# Fitting a nanobody to a mixed polar and hydrophobic face of an antitoxin

The site posed a problem of mixed chemistry: an aspartate and several arginines lay among hydrophobic side chains on a largely helical surface. A binder had to cover the nonpolar parts without burying charges unpartnered. The target was a toxin-antitoxin system antitoxin subunit from unclassified Ignavibacteria.

Target: MSKEIIAEKIDLILESISIIHERMSKINSADQFVSSPFGIMLLDSIVIRLQIIGEQTKGIDKLDKLLLPKFPSVEWNKIMRLRDLISHHYEDIDYEDIDYEIVFQICKNELPRLTNELQKIKLELRDT

Starting nanobody: QVQLVESGGGLVQAGGSLRLSCAASGFTFIILGMHWYRQAPGKEREWVAAISSGGGFTHYADSVKGRFTISRDNAKNTVYLQMNSLKPEDTAVYYCNVYAETATGGFEEYWGQGTQVTVSA

This is the structural model for those sequences.
């Protein structure tokens, strides 16, 4: 029951990482996010997927508070707070200013490790 | 259903200004980036300006930098193109364009019907 819901959330996170990987393969530097209309489209798409990753990770932690700490190579609080790490919200004009350099670094440096750990968690859930 | 409706085009003399609007319905406007393109008679469609879904990033073609400003009002689901210091070479049909991401991670493009801008010498 909770194990099945957690596995579904992991699958959504892994799917979002796969999509981000494909999007990241189309650029070589962070500046390309804002140097063309295609780059801006990629940035918007990646930000949506990072927000999904954060929300689904929060959902896993809410369902089983002991699970994610068993896998400490990922900083899970950082993942759960991805929205805060990548954006500034301007309240008076109701829009967000995305730090595209931080987005690029998270996608290059953090997501591969997250993938590896989520695959380990998924296998443990299936073996039990 | 997704709809994009441009308005605000017309006839203006060189040095003048126009403000184009693109009203979007049928999808969540805050998430999608929006672009303006234009197509002059006998020419290929060219990109003019882009704005990110959050509104924080804009980008302009070199030919319009400093003269055109893209902006958005997410409460009205509307994107604007303020065109100042207009030149005869700005004469074109102006289109708004939006990308939507499908459930499978692909992109779908949506285009408005276009609005005519004519700049007389």
């Amino acid at each position: 029951m909770s194990k099945e819901i957690i596995a579904e959330k992991i699958d959504l996170i892994l799917e979002s990482i796969s999509i981000i990987h494909e999007r990241m393969s189309k650029i070589n530097s962070a500046d390309q996010f804002v140097s063309s209309p295609f780059g801006i489209m990629l940035l918007d798409s990646i930000v949506i997927r990072l927000q999904i990753i954060g929300e689904q990770t929060k959902g896993i932690d809410k369902l089983d508070k002991l699970l994610l700490p068993k896998f400490p190579s990922v900083e899970w609080n950082k993942i759960m707070r991805l929205r805060d790490l990548i954006s500034h919200h301007y309240e008076d004009i109701d829009y967000e200013d995305i730090d595209y350099e931080i987005v690029f670094q998270i996608c290059k440096n953090e997501l591969p490790r997250l993938t590896n750990e989520l695959q380990k968690i998924k296998l443990e859930l299936r073996d039990t | 259903q997704v709809q994009l409706v441009e308005s605000g085009g017309g006839l203006v003399q060189a040095g003048g200004s126009l403000r184009l609007s693109c009203a979007a319905s049928g999808f969540t406007f805050i998430i999608l980036g929006m672009h303006w393109y234009r197509q002059a008679p006998g020419k290929e469609r060219e990109w003019v300006a882009a704005i990110s879904s959050g509104g924080g990033f804009t980008h302009y073609a070199d030919s319009v930098k400093g003269r055109f400003t893209i902006s958005r009002d997410n409460a009205k689901n509307t994107v604007y193109l303020q065109m100042n210091s207009l030149k005869p070479e700005d004469t074109a049909v102006y289109y708004c364009n939006v990308y939507a991401e499908t459930a499978t991670g692909g992109f779908e493009e949506y285009w408005g019907q276009g609005t005519q801008v004519t700049v007389s010498a």

All structures and binding effects here, however plausible, were computed rather than measured. Numbering ran sequentially along each chain, without an antibody scheme. Each trial edited the best binder so far, called the incumbent.

## Trial 1: G54->V

G54, in the binder's CDR2 loop, only grazed target Y95 and E96. With G54->V, the binder was predicted to bind more tightly, and the edit was kept. Valine packed against target D44 and V47, and its backbone hydrogen-bonded to D44, probably using space that glycine had left empty.

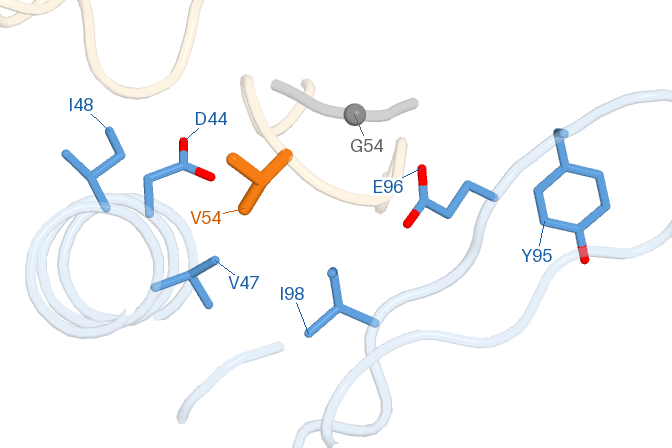
G54->V (old side chain gray, new orange) near target D44, V47 and I48 (blue). Dashes in these pictures mark polar contacts in a single prediction; the text follows the consensus of the predictions, so the two can differ.

## Trial 2: I30->K, V54->K, F57->N, E101->W

I30 touched target I48, V54 met target D44 and V47, and F57 covered target V34, L43, I98 and Y100. E101, in CDR3, formed salt bridges with target R23 and R49. Carrying these edits, the binder was predicted to bind far worse than the incumbent. No reliable pose emerged; losing hydrophobic cover and charge pairing together was a plausible cause.

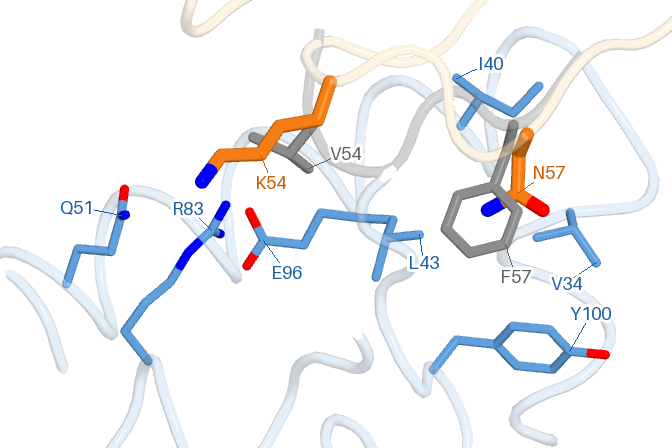
V54->K and F57->N overlaid on the earlier pose, near target V34, L43 and Y100.

## Trial 3: I31->L, S53->A, V54->L, G105->P

I31 had no steady contact, S53 and V54 hydrogen-bonded to target D44, and the G105 backbone bonded to target R23. Modelling suggested that the edits severely hindered recognition. The binder could not be placed confidently. Removing the serine hydroxyl may have contributed, but no edit was isolated.

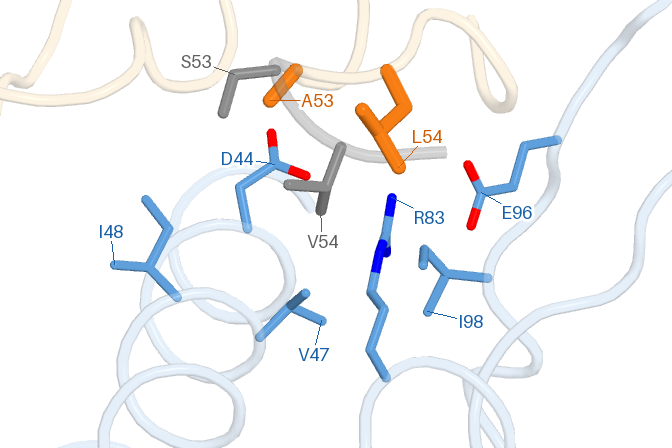
V54->L and S53->A near target D44, V47 and I48.

## Trial 4: L32->M, I51->V, V54->P, A103->S

L32, in CDR1, lay against target M41, D44 and S45, and V54 bonded to target D44. I51 skimmed target I40, and A103 target E15 and R49. In predicted binding, the advantage went heavily to the incumbent. The variant's pose was uncertain, possibly because proline restricts the backbone and lacks an amide hydrogen.

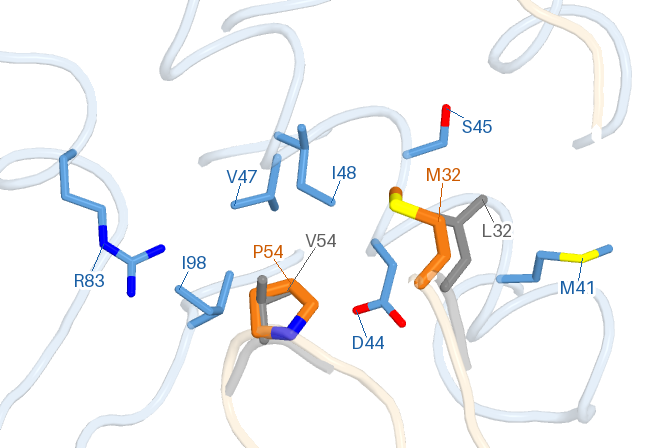
L32->M and V54->P overlaid on the earlier pose, near target M41, D44 and V47.

## Trial 5: S53->N, G55->T

S53 held target D44 through both backbone and side chain, while G55 brushed target E96, D97 and I98. Predicted affinity was about maintained, and the incumbent stayed. T55 packed against target L43, V47 and I98. Binder S52 gained a hydrogen bond to target D44, but positions 53 and 54 each lost one, perhaps cancelling the gains.

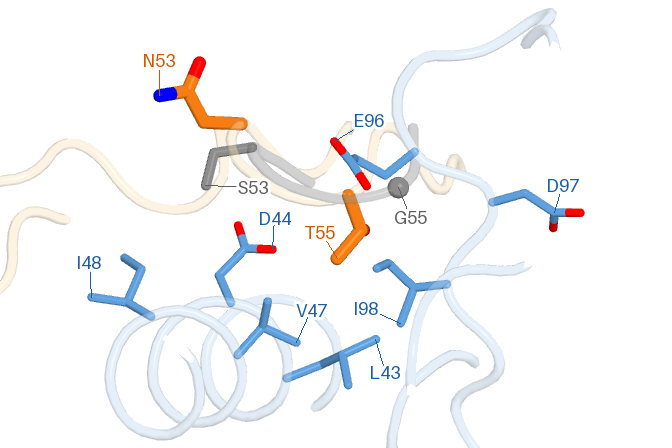
G55->T and S53->N near target L43, D44, V47 and I98.

## Trial 6: F57->R

F57 rested on target V34, L43, I98 and Y100. With F57->R, the binder was predicted to bind more loosely. Arginine formed a salt bridge with target D97 and bonded to the target I98 backbone, but stopped packing against L43 and I98. The polar gains apparently did not repay the lost aromatic cover.

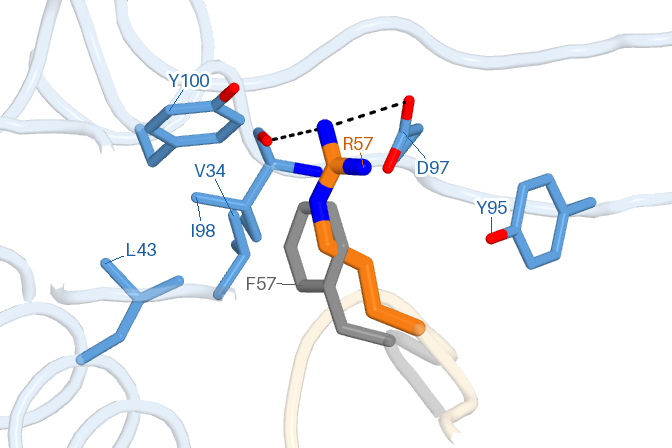
F57->R near target V34, L43, D97, I98 and Y100.

## Trial 7: H35->Y, G55->L, E101->W, G106->R

H35 touched target P37, and E101 paired with target R23 and R49. G55 and G106 had only glancing contacts. Carrying these edits, the binder was expected to bind far worse, and no dependable pose was found. Removing an acid and adding a base near the target arginines may have caused repulsion.

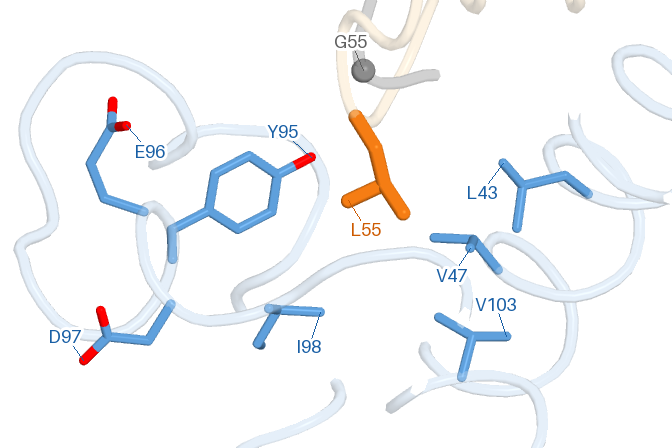
G55->L near target L43, V47 and I98.

## Trial 8: A103->N

A103 scarcely reached target E15 and R49. Modelling suggested that A103->N left recognition about unchanged, and it was not kept. Asparagine only skimmed target E15, I19 and R49, probably too lightly to matter.

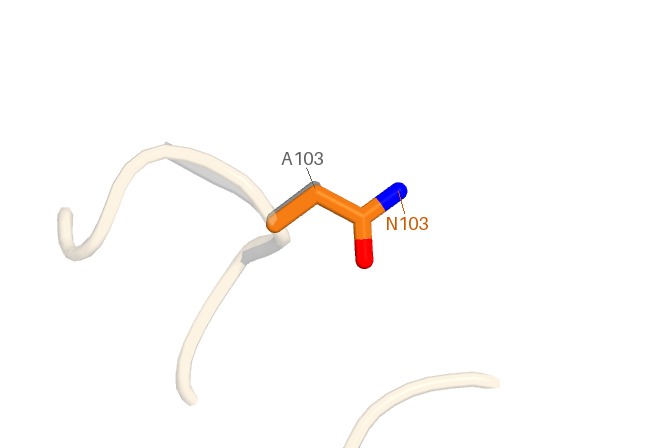
A103->N, with no target residue close enough to draw.

## Trial 9: L32->I, G55->L, A103->N, G105->P

L32 packed against target M41, D44 and S45, the G105 backbone bonded to target R23, and G55 and A103 made marginal contacts. The predicted advantage went to the variant, and all four edits were carried forward.

L55 covered target L43, V47 and I98, while I32 kept only its packing with target D44. N103 met target I19 and hydrogen-bonded to R49. P105 lay against target E22, and the binder's T102 backbone bonded to target R23. Broader packing may have helped, though no single edit could be credited.

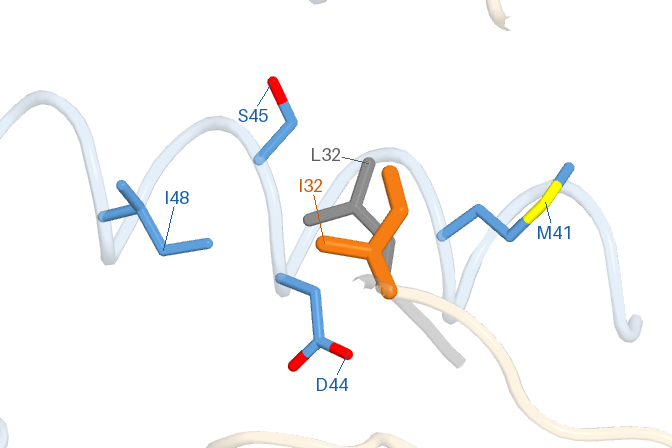
L32->I near target M41, D44, S45 and I48.

## Trial 10: G33->K

The G33 backbone hydrogen-bonded to target D44. Following G33->K, predicted affinity decreased sharply, leaving no trustworthy pose. Despite the nearby acid, there was probably no room for lysine where the backbone approached so closely.

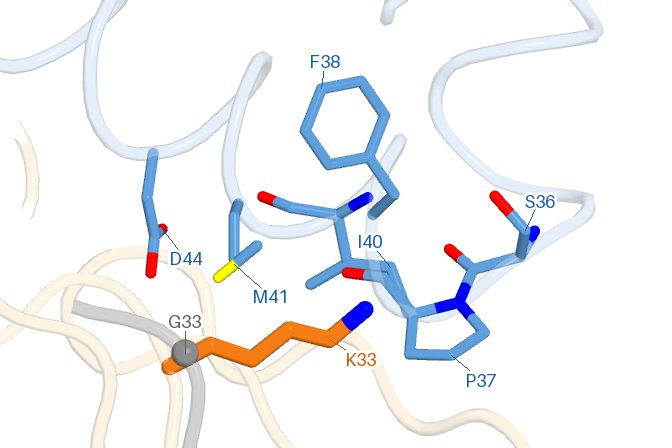
G33->K overlaid on the earlier pose, near target I40, M41 and D44.

## Trial 11: F57->M, T102->I

F57 now touched target L43, and the T102 backbone bonded to target R23 and R49. With both edits, the binder was predicted to bind far more loosely. Its placement was unreliable, so contacts could not explain the loss.

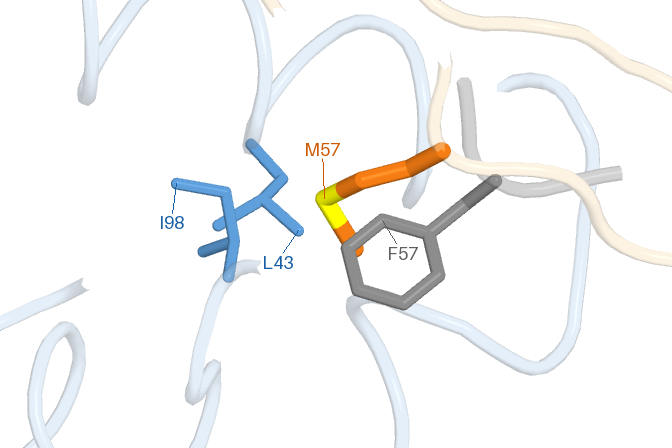
F57->M near target L43 and I98.

## Trial 12: A50->S, S52->H, S53->T, V54->I

A50 met target P37, and S52 grazed target I40 and D44. S53 and V54 bonded to that aspartate, with V54 also covering target V47, I48 and I86. Carrying these edits, the binder was computed to bind far worse. H52 packed against target I40, L43 and D44, but I54 kept only target I48, S50 left target P37, and F57 lost target L43. The added bulk may have displaced neighbouring contacts.

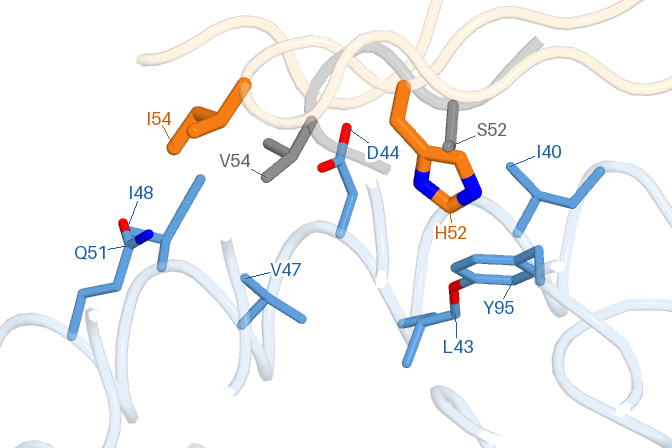
V54->I and S52->H near target I40, L43, D44 and I48.

## Trial 13: S52->F, S53->T, Y99->A, N103->D

S52 brushed target D44, S53 bonded to it, Y99 touched target M41, and N103 engaged target I19 and R49. Modelling suggested that the edits hindered recognition. In a shifted pose, F52 covered target L43, D44, V47 and I98. However, positions 53 and 54 lost their bonds to target D44 and D103 made no steady contact, which probably outweighed the new packing.

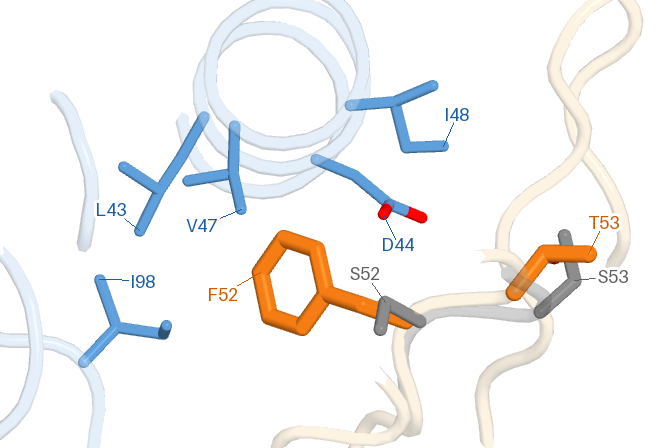
S52->F and S53->T near target L43, D44 and V47, with the old binder overlaid on the new pose.

## Trial 14: Y99->N, G106->P

Y99 rested on target M41, and G106 skimmed target E22 and R23. Predicted binding was roughly a tie, so the incumbent remained. N99 still reached target M41, suggesting that the ring was dispensable there, while P106 had no steady partner. Hydrogen bonds to target D44 rearranged without evident benefit.

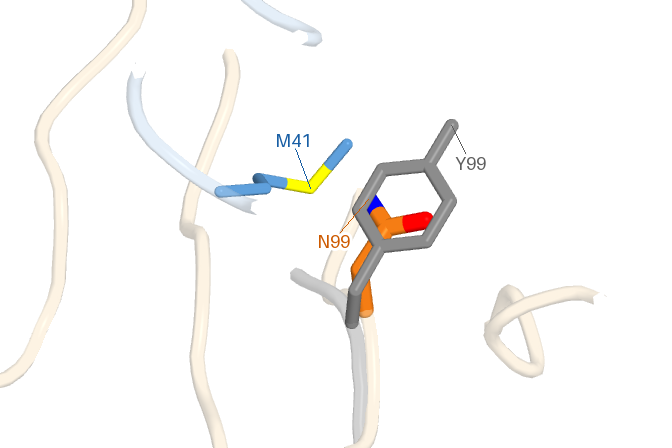
Y99->N near target M41.

## Trial 15: S52->N, S53->T

S52 lightly touched target I40 and D44, and S53 hydrogen-bonded to the latter. Following these edits, predicted affinity increased, and both were kept.

The pose shifted. N52 bonded to both the side chain and backbone of target D44 and packed against target I48, while T53 had no steady contact. Binder G33 and V54 lost their backbone bonds to the aspartate, but framework Y37 and W47 gained packing with target P37 and I40, respectively. An amide can both donate and accept hydrogen bonds, which plausibly suited this spot, although S52->N was never tested alone.

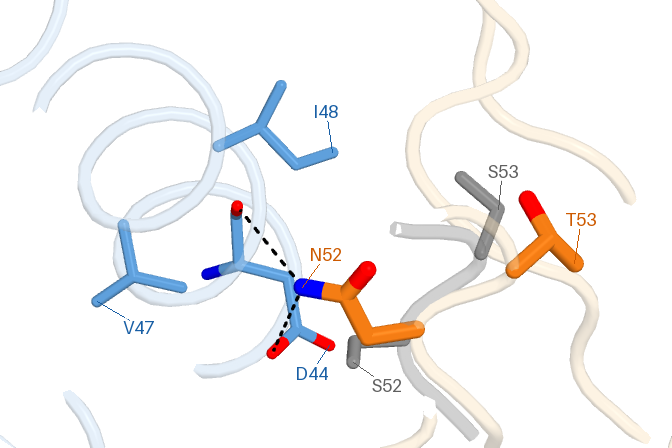
S52->N and S53->T near target D44, V47 and I48, with the old binder overlaid on the new pose.

## Trial 16: L55->V

L55 now lay across target V47, I48 and Q51. With L55->V, the binder was predicted to bind more loosely. Valine kept V47 and Q51 but lost I48, probably for lack of reach. Gains elsewhere, including a salt bridge from binder E101 to target R23, did not compensate.

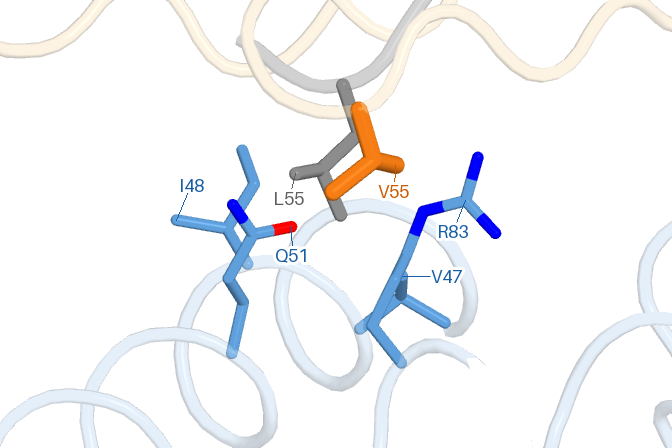
L55->V near target V47, I48 and Q51.

## Trial 17: L55->H

The same leucine, on target V47, I48 and Q51, became histidine. Carrying L55->H, the binder was predicted to bind worse than the incumbent. H55 exchanged target Q51 for R83, and binder N52 lost a hydrogen bond to target D44. A flat, polar ring may have fitted this aliphatic patch less well.

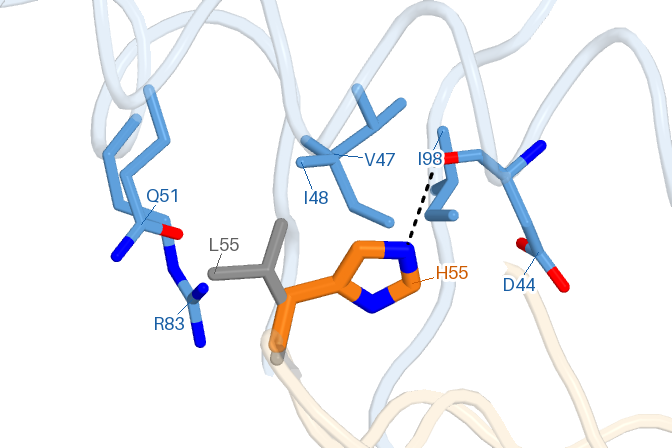
L55->H near target D44, V47, I48 and R83.

## The resulting design

The best design came from trial 15 and carried L32->I, S52->N, S53->T, G54->V, G55->L, A103->N and G105->P. It was predicted to bind far better than the start, with moderate confidence in its interface.

Final nanobody: QVQLVESGGGLVQAGGSLRLSCAASGFTFIIIGMHWYRQAPGKEREWVAAINTVLGFTHYADSVKGRFTISRDNAKNTVYLQMNSLKPEDTAVYYCNVYAETNTPGFEEYWGQGTQVTVSA

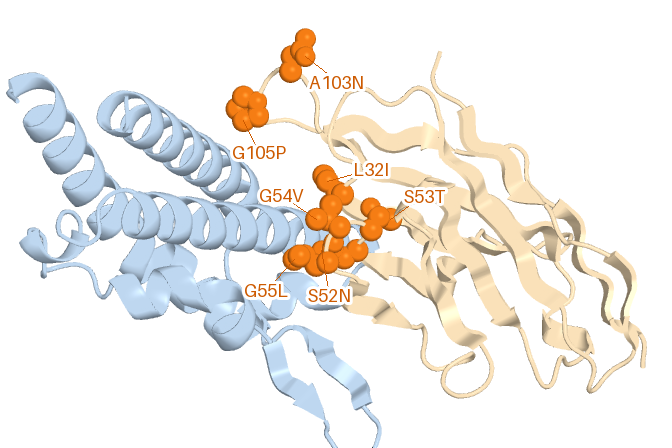
The final complex, with the target pale blue, the binder pale orange and side chains changed from the start as orange spheres.

## What the predictions favored

The predictions favored compact, neutral hydrogen-bond partners for target D44, supplied finally by binder N52 and H59. Around them, aliphatic I32, V54 and L55 covered target M41, V47 and I48, with leucine preferred over valine or histidine at 55. Binder H35, Y37 and W47 enclosed target P37, and F57 offered an aromatic face to the region around target I98. In CDR3, acidic E101 paired with target R49, while F107 covered target R23, F38 and M41.

The predictions disfavored lysine at binder position 33 and arginine at 57, even with target acids nearby. Combinations that put rings at 52, replaced V54 or removed the E101 charge also fared poorly, though those edits were never isolated.